# Mutating a helical minibinder against a DUF503 protein

The target, a DUF503 domain-containing protein from Alkalibaculum: MVALICQVEMRIQDATTLKEKRSVVKSIIERTKKKHFISIIESDFQDFWQKSQLSFAFCSLNLKDADKKLNNILDYIESNPYIEVYDIQREEVHL

The starting design, a 67-residue minibinder: SRRRLRIFKKIIEKLKPDAQKELQNILRNGDDDDDDDDDDDDDYAYGYALIIAFMEAVLRFLDRALA

In silico complex, binder last:
Amino acid sequence: MVALICQVEMRIQDATTLKEKRSVVKSIIERTKKKHFISIIESDFQDFWQKSQLSFAFCSLNLKDADKKLNNILDYIESNPYIEVYDIQREEVHL
Amino acid sequence: SRRRLRIFKKIIEKLKPDAQKELQNILRNGDDDDDDDDDDDDDYAYGYALIIAFMEAVLRFLDRALA
Repeated sequence: MVALICQVEMRIQDATTLKEKRSVVKSIIERTKKKHFISIIESDFQDFWQKSQLSFAFCSLNLKDADKKLNNILDYIESNPYIEVYDIQREEVHL
Repeated sequence: SRRRLRIFKKIIEKLKPDAQKELQNILRNGDDDDDDDDDDDDDYAYGYALIIAFMEAVLRFLDRALA
């Protein structure tokens, strides 16, 4: 069994206020929780309108399945037209 | 490395309270008049309980590994 965490940094395209940024980020978090049924939060840059850091975690039977799920989640996040992912960090442990 | 495990632990410690809030919100709202969500609310509550249990198991593993 593998536990995987991932941190994603993204730009918020065209946001000019913190309210606009927070609306985009909240939508991504809520949709990703429902689509992939994972824990995900904004973990940094809460007061920046141009960028955000999201962190999420999940568990899989093995690293191969964990990699597949991670790629599906990242593809889902990156499909959002209001953001651009510019950095991805991941860590895993075998339980 | 121990640095990787400390980073992992720090992130799980931030995620767990959020999952606990989600479960608490579902249990509170389960008494509301939203009739078409009853089956979905049970699945979400069970799912978040599993996420929280998973995070607690990971934290126990990490505490042993970092001791």

The site lay mainly on the target's strands, with hydrophobic residues such as I5, I41, A57 and V93 alongside the charged E91. It also took in a loop from F37 to I40, the terminal L95, and K33 from a helix. The binder covered this surface with two helices. None of these binders was made or assayed, so every structure and effect on binding is a prediction.

Each candidate was built on the best design so far and compared with it. Mutations always refer to binder residues.

## G47Y/L62N

In the binder's second helix, G47 grazed the target's F37, and L62 grazed its V93. The candidate ranked far lower and could not be placed reliably on the target. Tyrosine may have been too bulky for a glycine's space, or asparagine too polar to replace leucine.

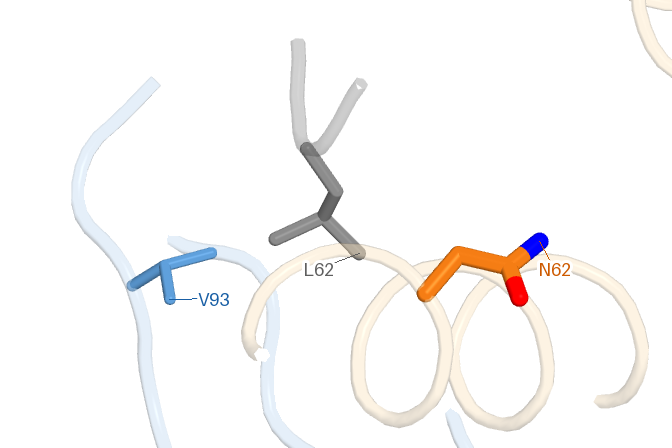
L62N near target V93, overlaid on the earlier pose, with the old side chain gray, the new one orange and target residues blue. These views use one predicted model apiece and draw its polar contacts as dashes; a bond that most other predictions lack is treated as absent in the text.

## I11E/V58L

I11, in the first helix, rested against target I5 and Q7, while V58, in the second, met target L95. The pair was predicted to be very harmful, leaving no dependable model of the complex. A carboxylate beside the target's I5 was a plausible cause, although the larger leucine could also have crowded its neighbours.

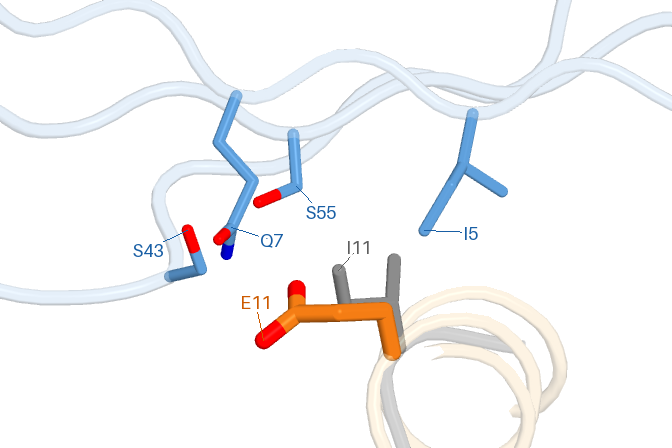
I11E overlaid on the earlier pose, with target I5, Q7, S43 and S55.

## E22D/F54Y

The first helix's E22 formed a salt bridge with target K33, and the second helix's F54 lay across target A3, A57, F58 and C59. Together the mutations were predicted to be harmless, though no improvement, and were not kept. D22 preserved the salt bridge, while Y54 retained only the contact with C59, suggesting that phenylalanine's broad footprint was dispensable.

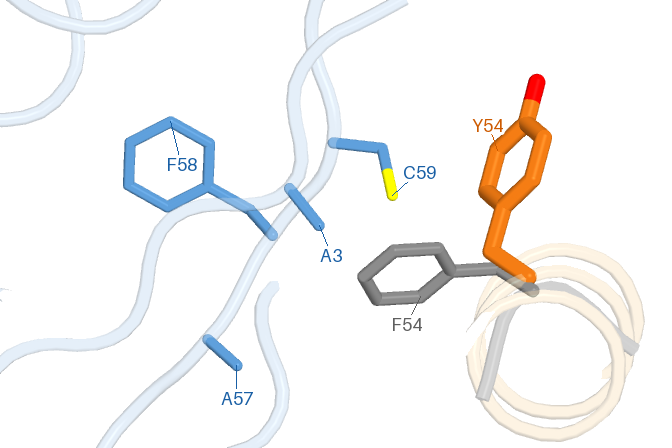
F54Y with target A3, A57, F58 and C59.

## E22D/L62N

This candidate again shortened the acid paired with target K33, and replaced the leucine at the edge of target V93. It was expected to be a much weaker binder, and its placement was uncertain. E22D had been tolerated alongside F54Y, whereas both candidates containing L62N fell sharply, so suspicion rested on the asparagine. Despite its marginal target contact, L62 may have supported the binder's own fold.

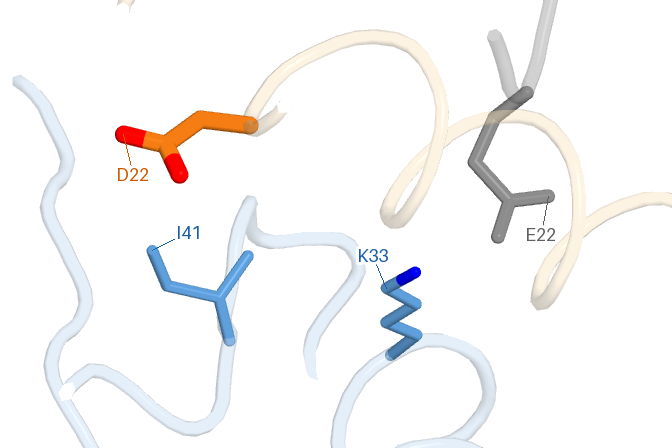
E22D overlaid on the earlier pose, with target K33 and I41.

## M55Y

M55, in the second helix, only brushed target S39. With tyrosine there, the design ranked lower. Y55 settled against S39 and hydrogen-bonded to the backbone of target A57, and binder K14 reached target I41. However, binder F8 lost touch with target A3 and L4, and binder R4 lost its hydrogen bond to the target's E92 backbone. Fitting the ring may have shifted the first helix, but these changes did not clearly explain the drop.

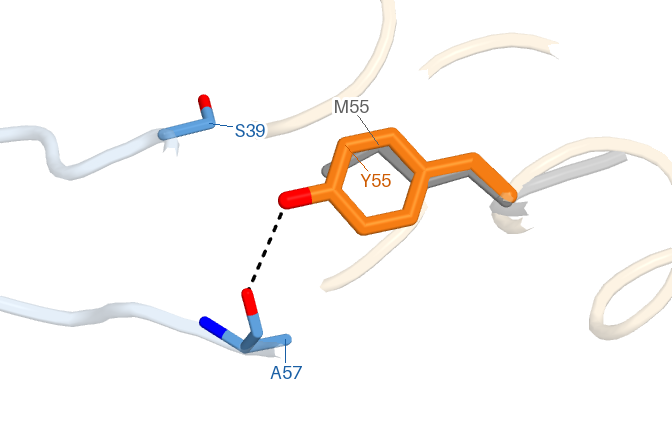
M55Y with target S39 and A57.

## F8V

F8, in the first helix, spread over target A3, L4, I5, E91, E92 and V93. The valine variant was expected to be a stronger binder and became the best design so far. V8 touched just I5 and E91. Binder K14 gained a contact with target I41, while binder R4 lost its hydrogen bond to target E92 and binder I12 left target I5. Lost contacts hardly account for a gain; perhaps the smaller side chain let the helix sit more comfortably on the strands.

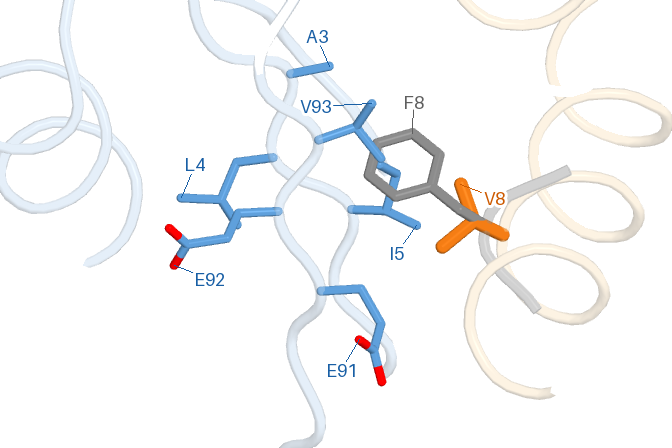
F8V with target A3, L4, I5, E91, E92 and V93.

## D18E/M55A

D18, in the first helix, made a salt bridge with target K33 and leaned on target I41; M55 skimmed target S39. This combination ranked far lower, with no trustworthy bound arrangement. Glutamate kept the charge but may have carried it too far, and alanine may have left a cavity. Neither effect was isolated.

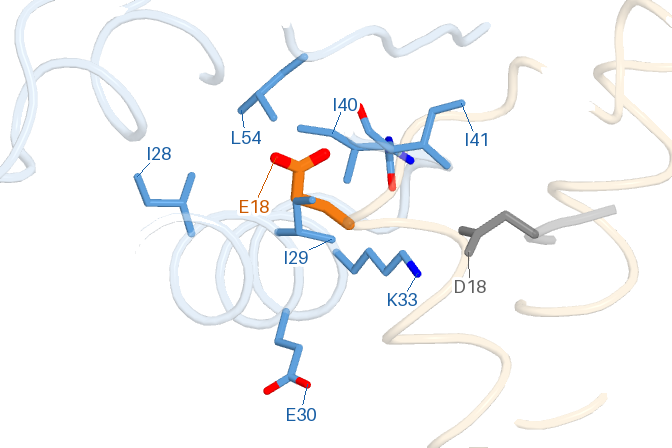
D18E overlaid on the earlier pose, with nearby target residues including K33, I40 and I41.

## I51E

I51, in the second helix, sat against I38 in the target's loop. Glutamate was predicted to be harmful. E51 gave up I38, touched target F58 instead and hydrogen-bonded to the backbone of target C59. That bond probably could not repay the cost of losing a hydrophobic contact and partly burying a charge.

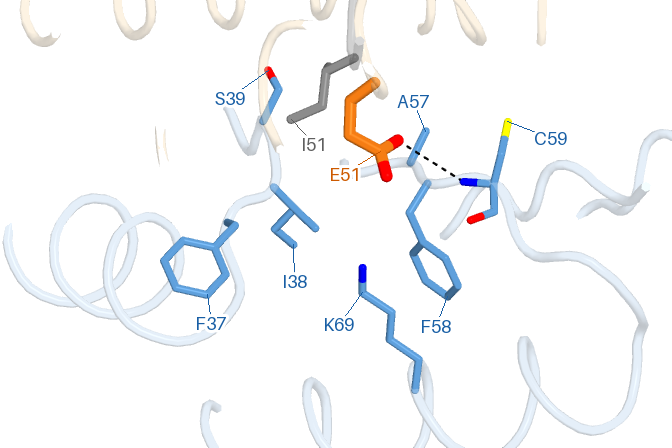
I51E with nearby target residues including I38, F58 and C59.

## V8T/L15I

V8 touched target I5 and E91. Further along the first helix, L15 nestled among target S39, I40, I41, F56 and A57, with a backbone hydrogen bond to S39. The candidate was expected to be a far weaker binder, and no convincing complex emerged. Both mutations roughly preserved size, but threonine added polarity, and isoleucine moved a branch closer to the backbone. Either could have spoiled a close fit.

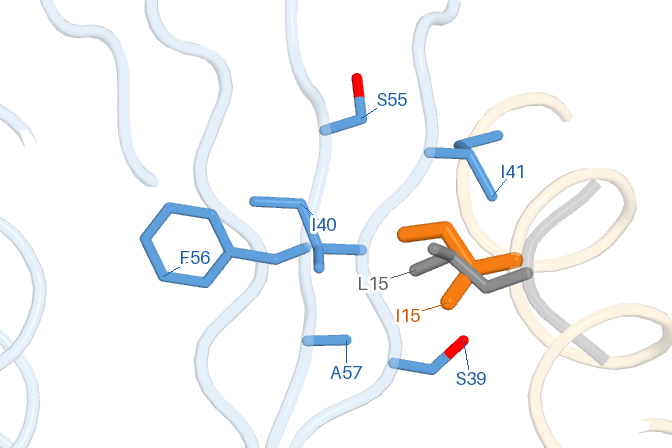
L15I with target S39, I40, I41, S55, F56 and A57.

## L15Y/Y44L

Here the leucine lodged between target S39 and A57 became aromatic, while Y44, which lay against target F37 from the second helix, became aliphatic. The exchange was predicted to be very harmful, and the binder's position became uncertain. Tyrosine may have overfilled the space around position 15, though losing the aromatic pairing with F37 could also have mattered.

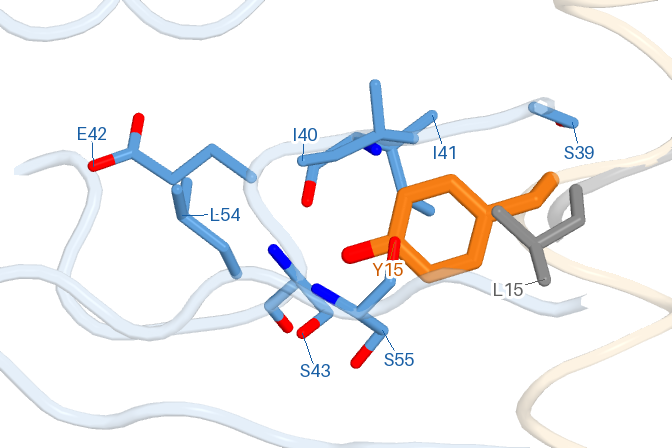
L15Y overlaid on the earlier pose, with nearby target residues including S39, I40 and I41.

## E13Q

E13, in the first helix, had no persistent partner on the target. The mutation left the ranking essentially unchanged and was not retained. Q13 also stayed clear of the target, so the charge here seemed to matter little.

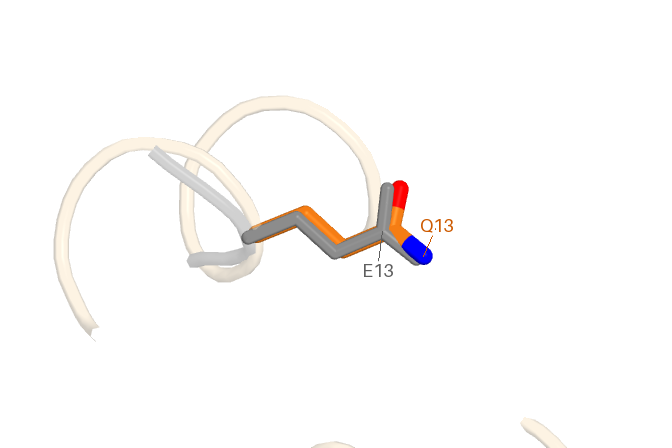
E13Q, with no target residue close enough to be drawn.

## D18L/A19T

D18 paired with target K33 and touched target I41, while its neighbour A19 made glancing contact with target S39. The double mutant ranked far lower and had no reliable docking position. Leucine could not form the salt bridge, and threonine added bulk near the target's loop. Both replacements of D18 had now accompanied large drops, consistent with a need for a short acid, though neither was tried alone.

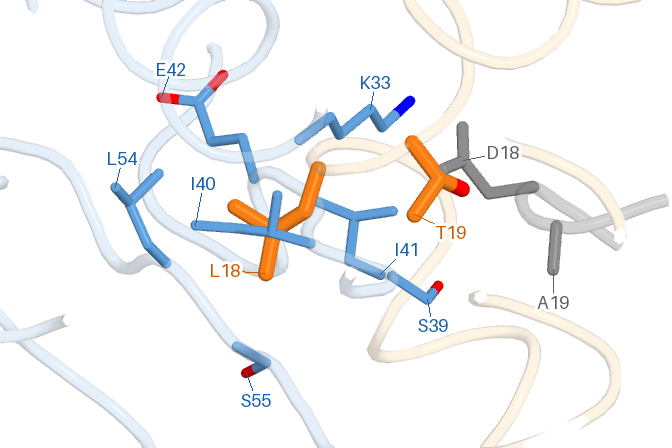
D18L/A19T overlaid on the earlier pose, with nearby target residues including K33, S39 and I41.

## R4D/F54P

R4, near the start of the first helix, lay along target E91 and formed a salt bridge with it; F54 covered target A3, A57, F58 and C59. A much weaker binder was expected from this pair, which gave no credible bound model. Aspartate would face a like charge in E91, and proline would tend to break the second helix.

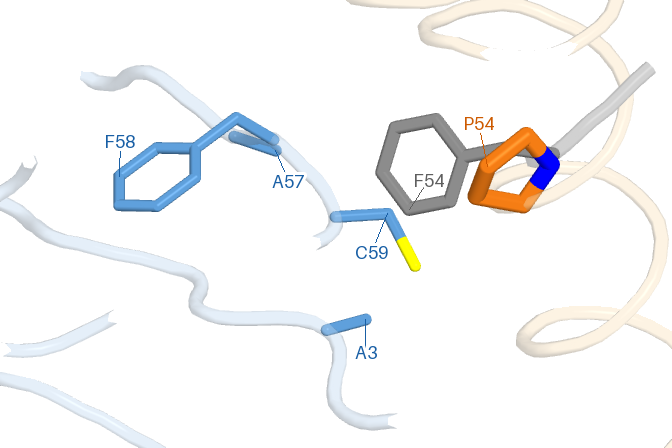
F54P with target A3, A57, F58 and C59.

## D43L/F54D

D43, in the second helix, made no lasting target contact, whereas F54 still spanned the patch around target A57 and C59. This candidate ranked higher, and both mutations were carried forward. L43 remained off the interface, D54 touched only C59, and binder M55 now reached target A57. Removing the ring may have made room for M55, or leucine may have steadied the helix beside the binder's long acidic stretch. The credit could not be divided.

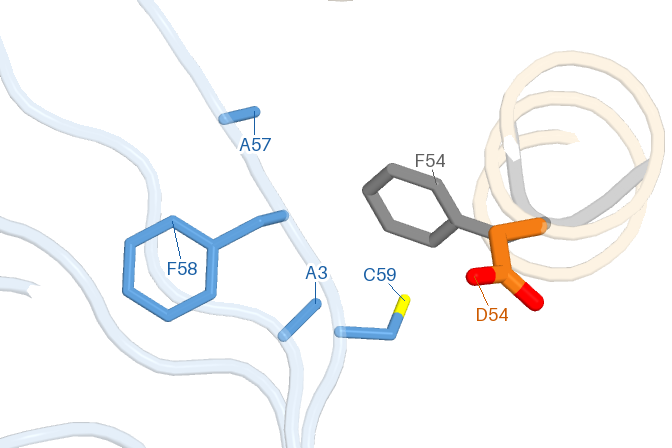
F54D with target A3, A57, F58 and C59.

## F61V

Late in the second helix, F61 rested on target V93 and L95. Valine was predicted to be harmless but offered no advantage, so phenylalanine stayed. V61 kept both contacts, and binder I12 regained target I5. A small hydrophobic side chain apparently served this patch as well as a ring.

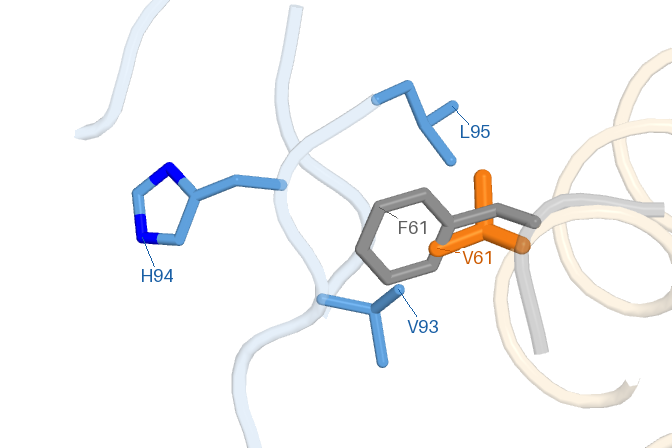
F61V with target V93, H94 and L95.

## E22N/F61K

These mutations replaced the glutamate bridging to target K33 and the phenylalanine covering target V93 and L95. The candidate ranked far lower. N22 lost the salt bridge and scarcely reached K33. K61 kept L95 and hydrogen-bonded to the backbone of target H94, but left V93; binder I12 again met target I5. The lost ion pair, the charge on a hydrophobic patch, or both probably outweighed those gains.

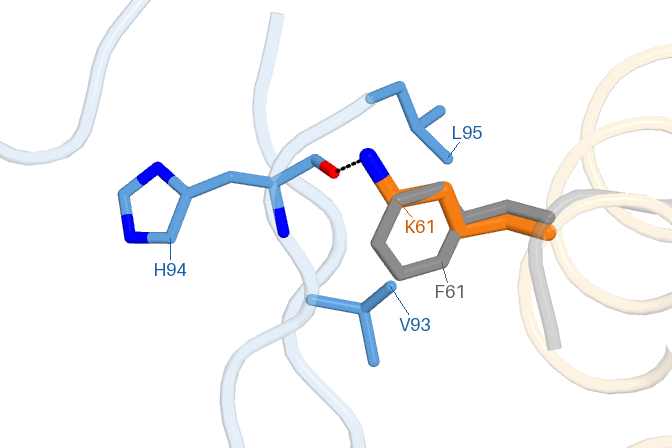
F61K with target V93, H94 and L95.

## I26A/M55Y

I26, in the first helix, had no regular contact with the target, and M55 now lay against target A57. The pair was predicted to be helpful and was kept. A26 stayed off the interface, while Y55 contacted target S39 and A57 and hydrogen-bonded to the A57 backbone. Binder D18 gained a hydrogen bond to target S39, and binder Y48 gained one to the backbone of target I38.

M55Y alone had ranked lower in the starting design. The smaller residues since placed at 8 and 54 may have let the tyrosine fit, but I26A could equally have contributed.

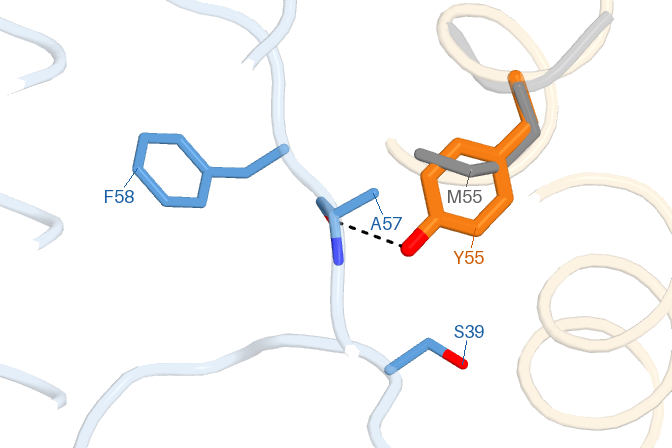
M55Y with target S39, A57 and F58.

## What this target wants from a binder

That last candidate was the best overall. It carried F8V, I26A, D43L, F54D and M55Y, ranked far higher than the start, and had a confidently predicted interface.

The final design: SRRRLRIVKKIIEKLKPDAQKELQNALRNGDDDDDDDDDDDDLYAYGYALIIADYEAVLRFLDRALA

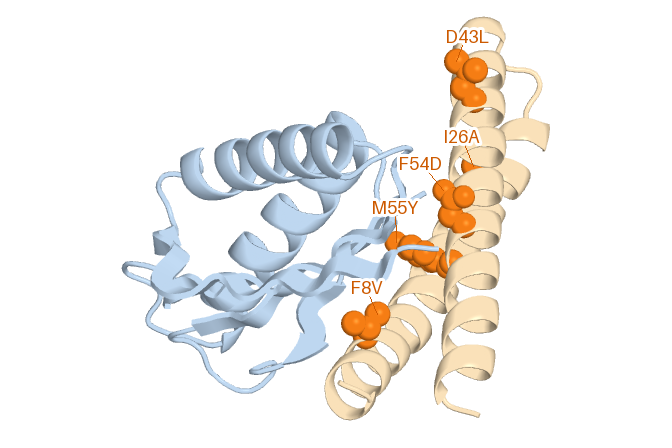
The final complex, with the target pale blue, the binder pale orange and side chains that differ from the start shown as orange spheres.

On the first helix, the predictions favored a small hydrophobic residue at 8 and isoleucine at 11 against target I5, with leucine at 15 between target S39 and A57. Complementary charges flanked them: binder R4 met target E91, and binder D18 and an acid at 22 met target K33.

On the second helix, they favored a hydrophobic residue at 51 against target I38, and retained Y44 against target F37 and V58 against target L95. Position 61 accepted phenylalanine or valine, and 54 did not need a ring. Tyrosine at 55 reached the target's A57 backbone, but featured in an improvement only alongside other mutations.

The predictions argued against a charge at 51 and, less directly because the mutations came in pairs, against charges at 11 or 61, asparagine at 62, proline within a helix, reshaping L15 and removing the salt bridges. Extra contacts alone did not make a design rank higher; how the side chains fitted together appeared to matter more.